Side-chain changes in a nanobody against a Lysobacter HMA domain

The surface covered by the binder, a nanobody, comprised an exposed β-strand, its flanking loops and a neighbouring helix on an HMA domain-containing protein from Lysobacter. All structures were modelled, and every effect on binding reported here came from computation rather than experiment.

Target sequence: MGHLPAPAGSPRSHDMLFDIATLKDEAAAGAIAQAILARDPAAQITVQLANRRVKVQGGELSEDDVLQAISAAGHIAVEAPPHSGEGSTCCGGCGG

Starting binder sequence: EVQLVESGGGLVQAGGSLRLSCVASGINSNGNSMAWYRQPPGNERDWVATIIRNVIIFADSVKGRFTVSRDNAKNTLYLQMNSLEPEDTATYYCWDKRLDIWGQGTLVTVSS

In silico complex, binder last:
Amino acid sequence: MGHLPAPAGSPRSHDMLFDIATLKDEAAAGAIAQAILARDPAAQITVQLANRRVKVQGGELSEDDVLQAISAAGHIAVEAPPHSGEGSTCCGGCGG
Amino acid sequence: EVQLVESGGGLVQAGGSLRLSCVASGINSNGNSMAWYRQPPGNERDWVATIIRNVIIFADSVKGRFTVSRDNAKNTLYLQMNSLEPEDTATYYCWDKRLDIWGQGTLVTVSS
Repeated sequence: MGHLPAPAGSPRSHDMLFDIATLKDEAAAGAIAQAILARDPAAQITVQLANRRVKVQGGELSEDDVLQAISAAGHIAVEAPPHSGEGSTCCGGCGG
Repeated sequence: EVQLVESGGGLVQAGGSLRLSCVASGINSNGNSMAWYRQPPGNERDWVATIIRNVIIFADSVKGRFTVSRDNAKNTLYLQMNSLEPEDTATYYCWDKRLDIWGQGTLVTVSS
């Protein structure tokens, strides 16, 4: 079974999405991005300040590795699945 | 001769899309810190996006409606603008931070 690496610069279909409440400005975005790139130089990183979201495409890191990189930069991220909505009832259906 | 040249601006209806280009000549701007800015009529230039190698950072004001790509073979940076609103009306500029050079700008007018 052969493995053919993707050419440099090719778009990848696998996206990881993270929400970061402390992602307030370009400086925070840069720090987070550099922390990820230090561990995964091939990753493509898109930051949307409007919804405090980071997208990581390509590269070799797992979601857990990316969370660790963001934590090392002094921020706390949660994974943001592309289809997550406000309809989860487990948070609202339990006391306390 | 070192130049940045923006193109692709024009008149578009609200909800529409445009793709702007920034062509760099006389330099290889791959890997440089580049940015898109816009200047609404009668206002200061506002930051839109920063592009450094593999990192793209979009300003809060674009509300996730824009994307950026590069064609390294053509030394061209693209700004894809979707779901345009009248508030996006501005002259759009690309900027190379390392060389501190700006393009001439391309006017985008979004009608309601």

Residues were numbered sequentially along each chain, not by an antibody scheme. The binder's CDR2 paired backbone to backbone with the target's Ile45, Val47 and Leu49. From the binder's framework, Trp47 rested against target Glu26 and Leu49, and Asp60 against target Ala50. Each design made changes in or beside CDR2 of the template, the best binder up to that point.

Design 1. Owing to histidine in place of Thr50 and asparagine in place of Ile56, the complex was predicted to weaken greatly. Thr50 had hydrogen-bonded to target Glu26, and the backbone of Ile56 to target Ile45 and Val47. Asparagine favors strands less than isoleucine does and may have loosened that pairing, but no reliable pose emerged to show it.

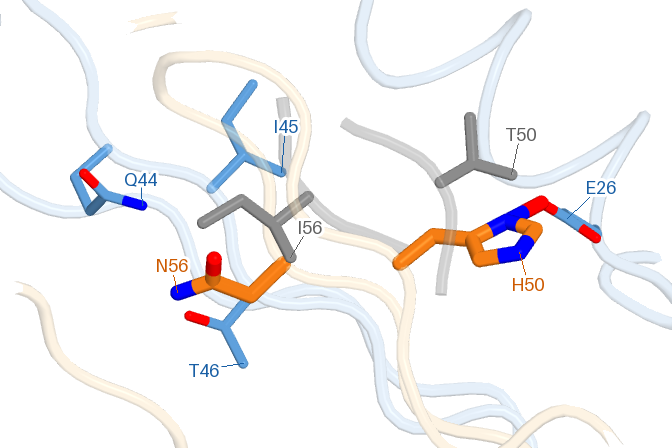
Binder Asn56 and His50 near target Glu26, Gln44, Ile45 and Thr46, with old side chains gray, new ones orange and target residues blue. Only one of the repeated predictions is pictured each time, with dashes for its possible hydrogen bonds; some don't hold up in repeat predictions, and the text doesn't count them.

Design 2. For this binder, leucine in place of Val55 and tryptophan in place of Ala59 were predicted to hinder binding severely. Val55 had nestled among target Ala33, Leu37 and Ile45, while Ala59 only grazed target Leu49. Both replacements added bulk, and crowding may explain why the model could not place the binder with confidence.

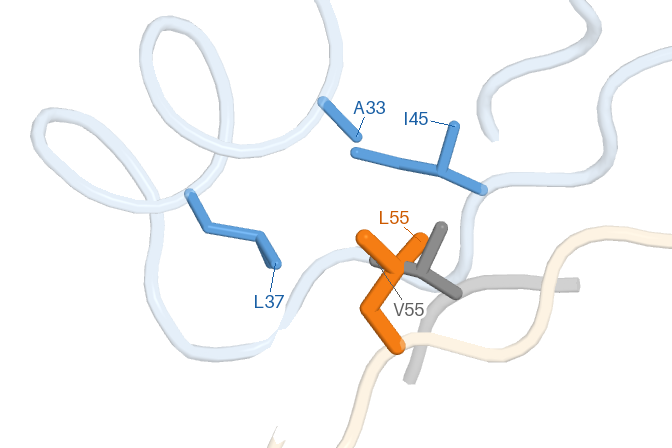
Leucine in place of binder Val55, near target Ala33, Leu37 and Ile45.

Design 3. For the variant with serine in place of Val55 and methionine in place of Ile57, predicted binding strength shrank sharply. The original residues had covered a nonpolar patch between the target's helix and strand, with Ile57 against target Ala29 and Val47. Small, polar serine and flexible methionine plausibly fitted it less well, and the pose became uncertain.

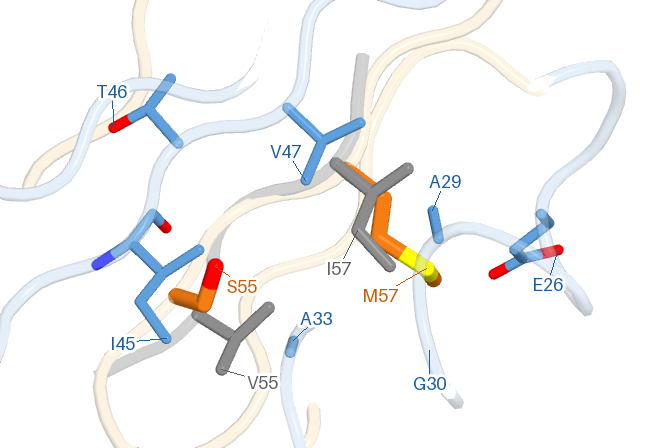
Binder Met57 and Ser55, laid onto the template's pose, near target Ala29, Ala33, Ile45 and Val47.

Design 4. Owing to glycine in place of Asn54 and glutamine in place of Ile57, the modelled complex weakened markedly. No dependable pose was found. Asn54 had hydrogen-bonded to the backbone of target Pro41 and Ala43, which glycine has no side chain to reach, and glutamine brought a polar amide to a nonpolar site.

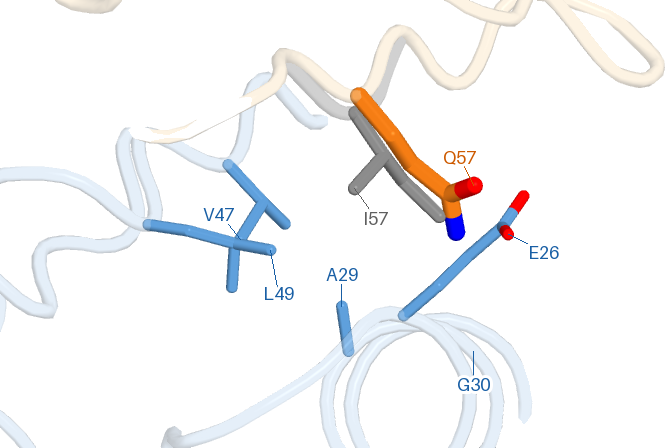
Glutamine in place of binder Ile57, laid onto the template's pose, near target Ala29, Gly30 and Val47.

Design 5. Isoleucine in place of Thr50, together with valine in place of Asn54, was expected to hinder binding badly. Neither new side chain could hydrogen-bond, so the loss of links to target Glu26 and the Pro41–Ala43 loop may be why the binder found no clear position.

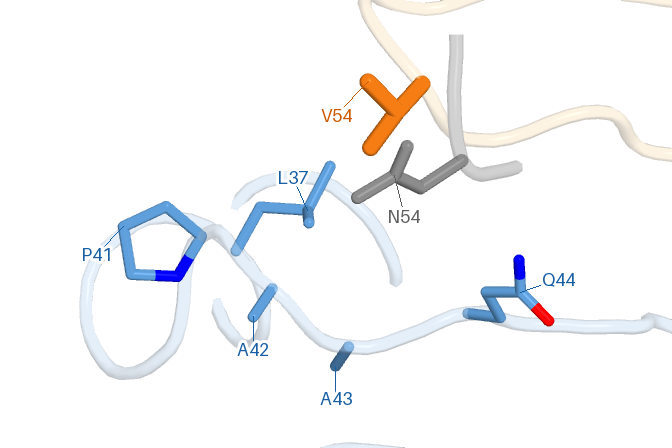
Valine in place of binder Asn54, near target Pro41, Ala42, Ala43 and Gln44.

Design 6. For the variant with glutamate in place of Ile56 and tyrosine in place of Phe58, predicted binding strength grew. Glu56 kept the backbone pairing with target Ile45 and Val47. Tyr58, like phenylalanine, lay against target Thr46 and Gln48 and paired with target Val47 and Leu49, while binder Asn54 gained contact with target Gln44. More polar side chains may have suited this polar face of the strand, though neither change was tested alone. This design became the template.

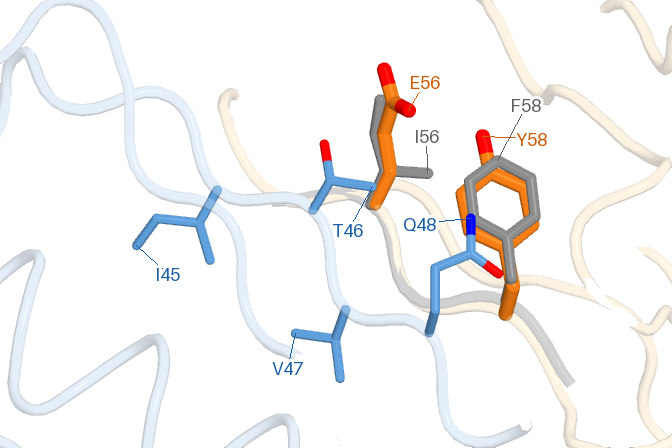
Binder Tyr58 and Glu56 along target Ile45, Thr46, Val47 and Gln48.

Design 7. Owing to proline in place of Arg53 and tryptophan in place of Glu56, the complex was predicted to strengthen. Trp56 preserved the backbone pairing and added packing against target Gln44 and Thr46. Pro53 brushed target Leu37, whereas arginine had made no lasting contact. Binder Asn54 lost its packing against target Gln44, and binder Val55 its contact with target Leu37 and Ile45. The broad indole ring, a stiffer loop or both may have outweighed those losses. This design became the template, with Pro53, Trp56 and Tyr58.

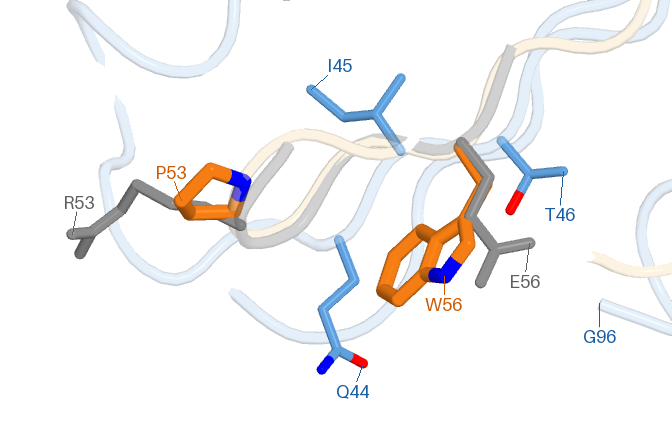
Binder Trp56 and Pro53, with the previous binder laid onto the new pose, and target Gln44, Ile45 and Thr46.

Design 8. For this binder, lysine in place of Thr50 and phenylalanine in place of Tyr58 greatly hindered predicted binding. Lys50 replaced the hydrogen bond to target Glu26 with a salt bridge and packing, Phe58 kept tyrosine's contacts, and binder Val55 regained target Ile45. These contacts did not explain the decline, but showed that a new salt bridge need not improve a design.

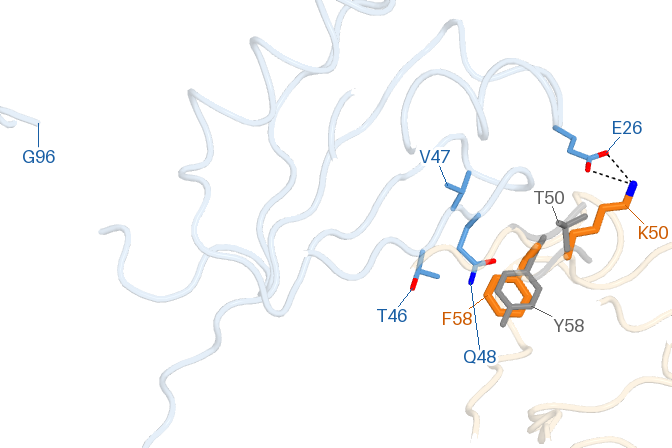
Binder Phe58 and Lys50 near target Glu26, Thr46, Val47 and Gln48.

Design 9. For the variant with arginine in place of Asn54 and lysine in place of Tyr58, computed binding strength fell steeply. The pose was unresolved. Long, charged side chains were probably poor substitutes for a short amide at the target's loop and a flat ring over target Thr46 and Gln48.

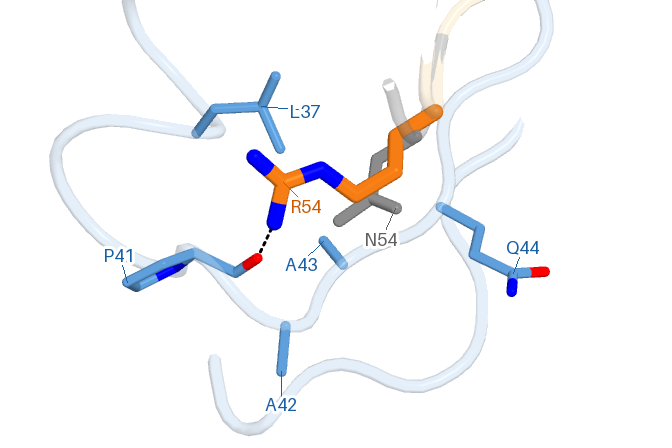
Arginine in place of binder Asn54, near target Pro41, Ala42, Ala43 and Gln44.

Design 10. Owing to valine in place of Thr50 and glycine in place of Tyr58, the modelled complex became far weaker. Valine matched threonine's shape but lacked the hydroxyl for target Glu26, and glycine removed the ring covering target Thr46 and Gln48. Either could account for the lack of a settled pose.

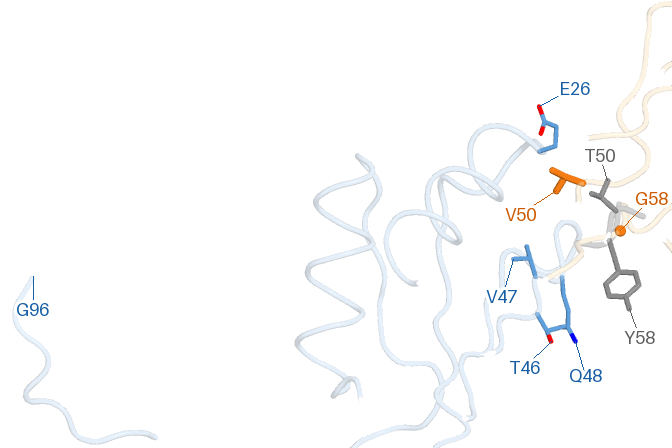
Binder Gly58 and Val50 near target Glu26, Thr46, Val47 and Gln48.

Design 11. Leucine in place of Ile57, with methionine in place of Tyr58, was predicted to hinder binding heavily. Both were hydrophobic, yet no trustworthy pose resulted. Shape may therefore have mattered, whether isoleucine's branching against target Ala29 and Val47 or tyrosine's ring over the target's strand.

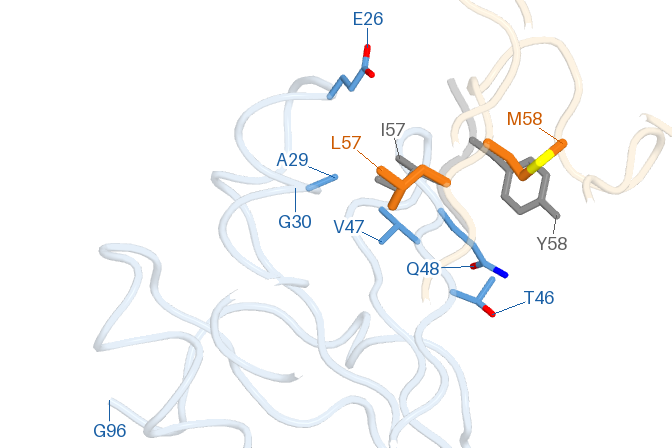
Binder Leu57 and Met58 near target Ala29, Thr46, Val47 and Gln48.

Design 12. For the variant with threonine in place of Asn54 and proline in place of Ile57, expected binding strength shrank drastically. The binder could not be placed reliably. Threonine shortened the reach toward the target's loop, and proline probably distorted the binder's strand between positions 56 and 58, both of which had paired with the target.

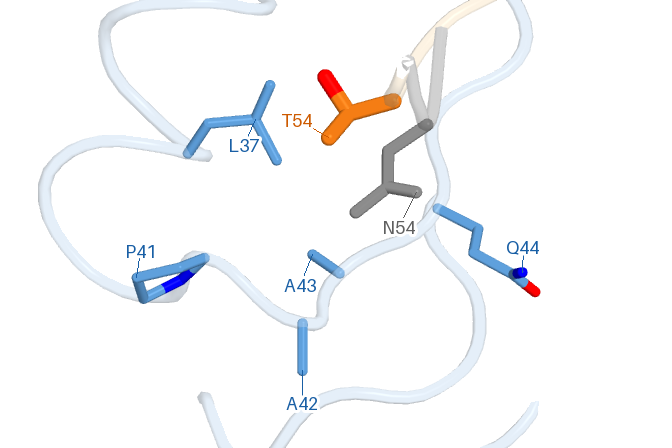
Threonine in place of binder Asn54, laid onto the template's pose, near target Pro41, Ala43 and Gln44.

Design 13. Owing to histidine in place of Thr50 and threonine in place of Asn54, the complex was predicted to weaken greatly. His50 hydrogen-bonded to and lay against target Glu26. Thr54 kept the bonds to target Ala43 and Ile45 but lost that to Pro41, and it packed against target Gln44, which binder Trp56 no longer touched. Binder Val55 and Asp60 gained contact with target Ile45 and Leu49, respectively. The losses may have outweighed the gains, although the two changes could not be separated.

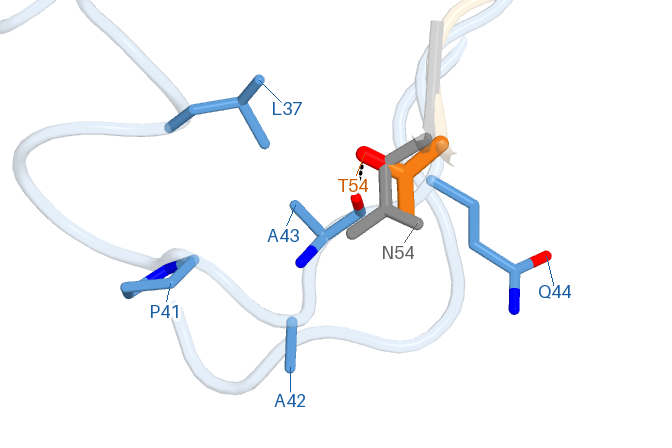
Threonine in place of binder Asn54, near target Pro41, Ala42, Ala43 and Gln44.

Design 14. For this binder, valine in place of Ile57 and phenylalanine in place of Tyr58 were predicted to hinder binding strongly. Both kept their predecessors' target partners, and binder Val55 regained target Ile45, so the contacts offered no explanation. Design 8 had also lost the tyrosine hydroxyl, suggesting that it mattered, but valine's smaller volume could also have contributed here.

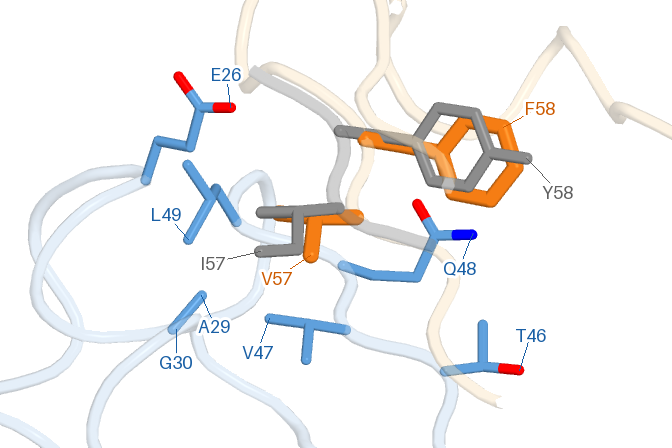
Binder Phe58 and Val57 near target Ala29, Thr46, Val47 and Gln48.

Design 15. For the variant with leucine in place of Val55 and valine in place of Tyr58, predicted binding strength dropped sharply. As in design 2, Leu55 came with an uncertain pose, perhaps through crowding near target Ala33. Valine also offered target Thr46 and Gln48 much less surface than the ring had.

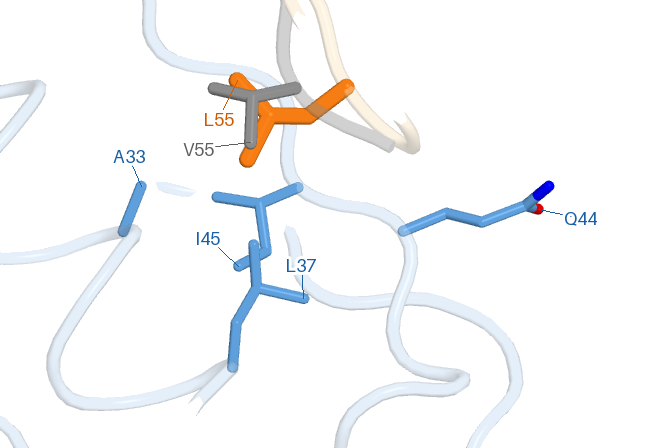
Leucine in place of binder Val55, laid onto the template's pose, near target Ala33, Leu37 and Ile45.

Design 16. Owing to tyrosine in place of Asn54 and aspartate in place of Tyr58, the computed complex weakened severely. No credible pose remained. A bulky ring was unlikely to reproduce asparagine's bonds to target Pro41 and Ala43, and short, charged aspartate could hardly cover target Thr46 and Gln48.

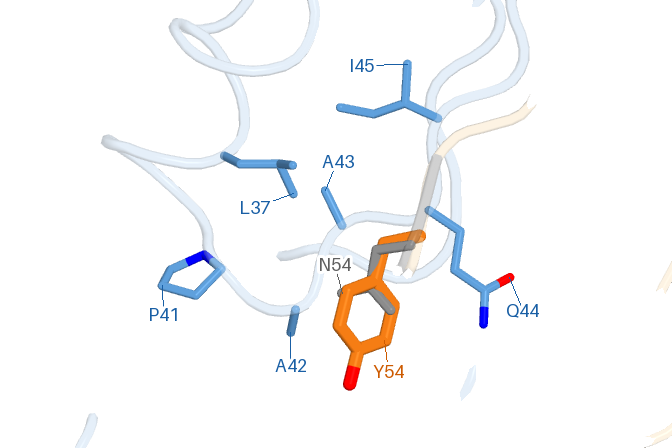
Tyrosine in place of binder Asn54, near target Pro41, Ala43, Gln44 and Ile45.

Design 7 was the best overall. It carried proline in place of Arg53, tryptophan in place of Ile56 and tyrosine in place of Phe58, had a confidently modelled interface, and was predicted to bind far better than the starting nanobody.

Final binder sequence: EVQLVESGGGLVQAGGSLRLSCVASGINSNGNSMAWYRQPPGNERDWVATIIPNVWIYADSVKGRFTVSRDNAKNTLYLQMNSLEPEDTATYYCWDKRLDIWGQGTLVTVSS

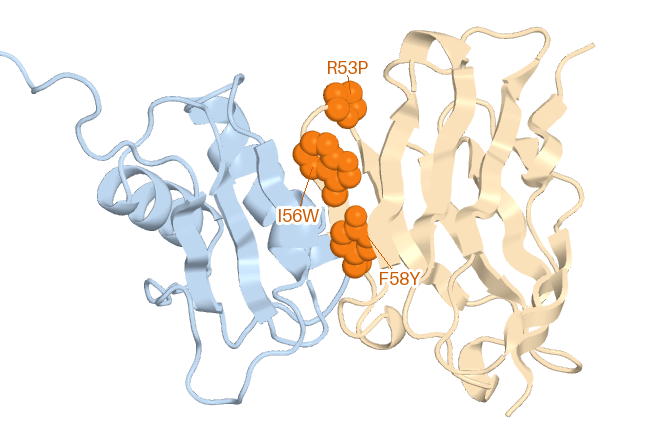
The whole final complex, with the target pale blue, the binder pale orange and side chains that differ from the start as orange spheres.

The predictions favored a binder whose positions 54, 56 and 58 paired backbone to backbone with target Ile45, Val47 and Leu49. On the polar face of that strand they favored large aromatics: Trp56 over target Gln44 and Thr46, and Tyr58 over target Thr46 and Gln48. Toward the helix they favored the β-branched, nonpolar Val55 and Ile57, against target Ala33, Ala29 and Val47. Short hydrogen-bonding side chains suited the ends of the site, with Thr50 at target Glu26 and Asn54 at the Pro41–Ala43 backbone. Binder Trp47 remained against target Glu26 and Leu49, and proline was accommodated at binder position 53.

Because changes came in pairs, these preferences remained inferences. The predictions argued against proline within the pairing strand, non-aromatic residues at binder position 58, and replacing Thr50, Asn54, Val55 or Ile57, even with close chemical relatives.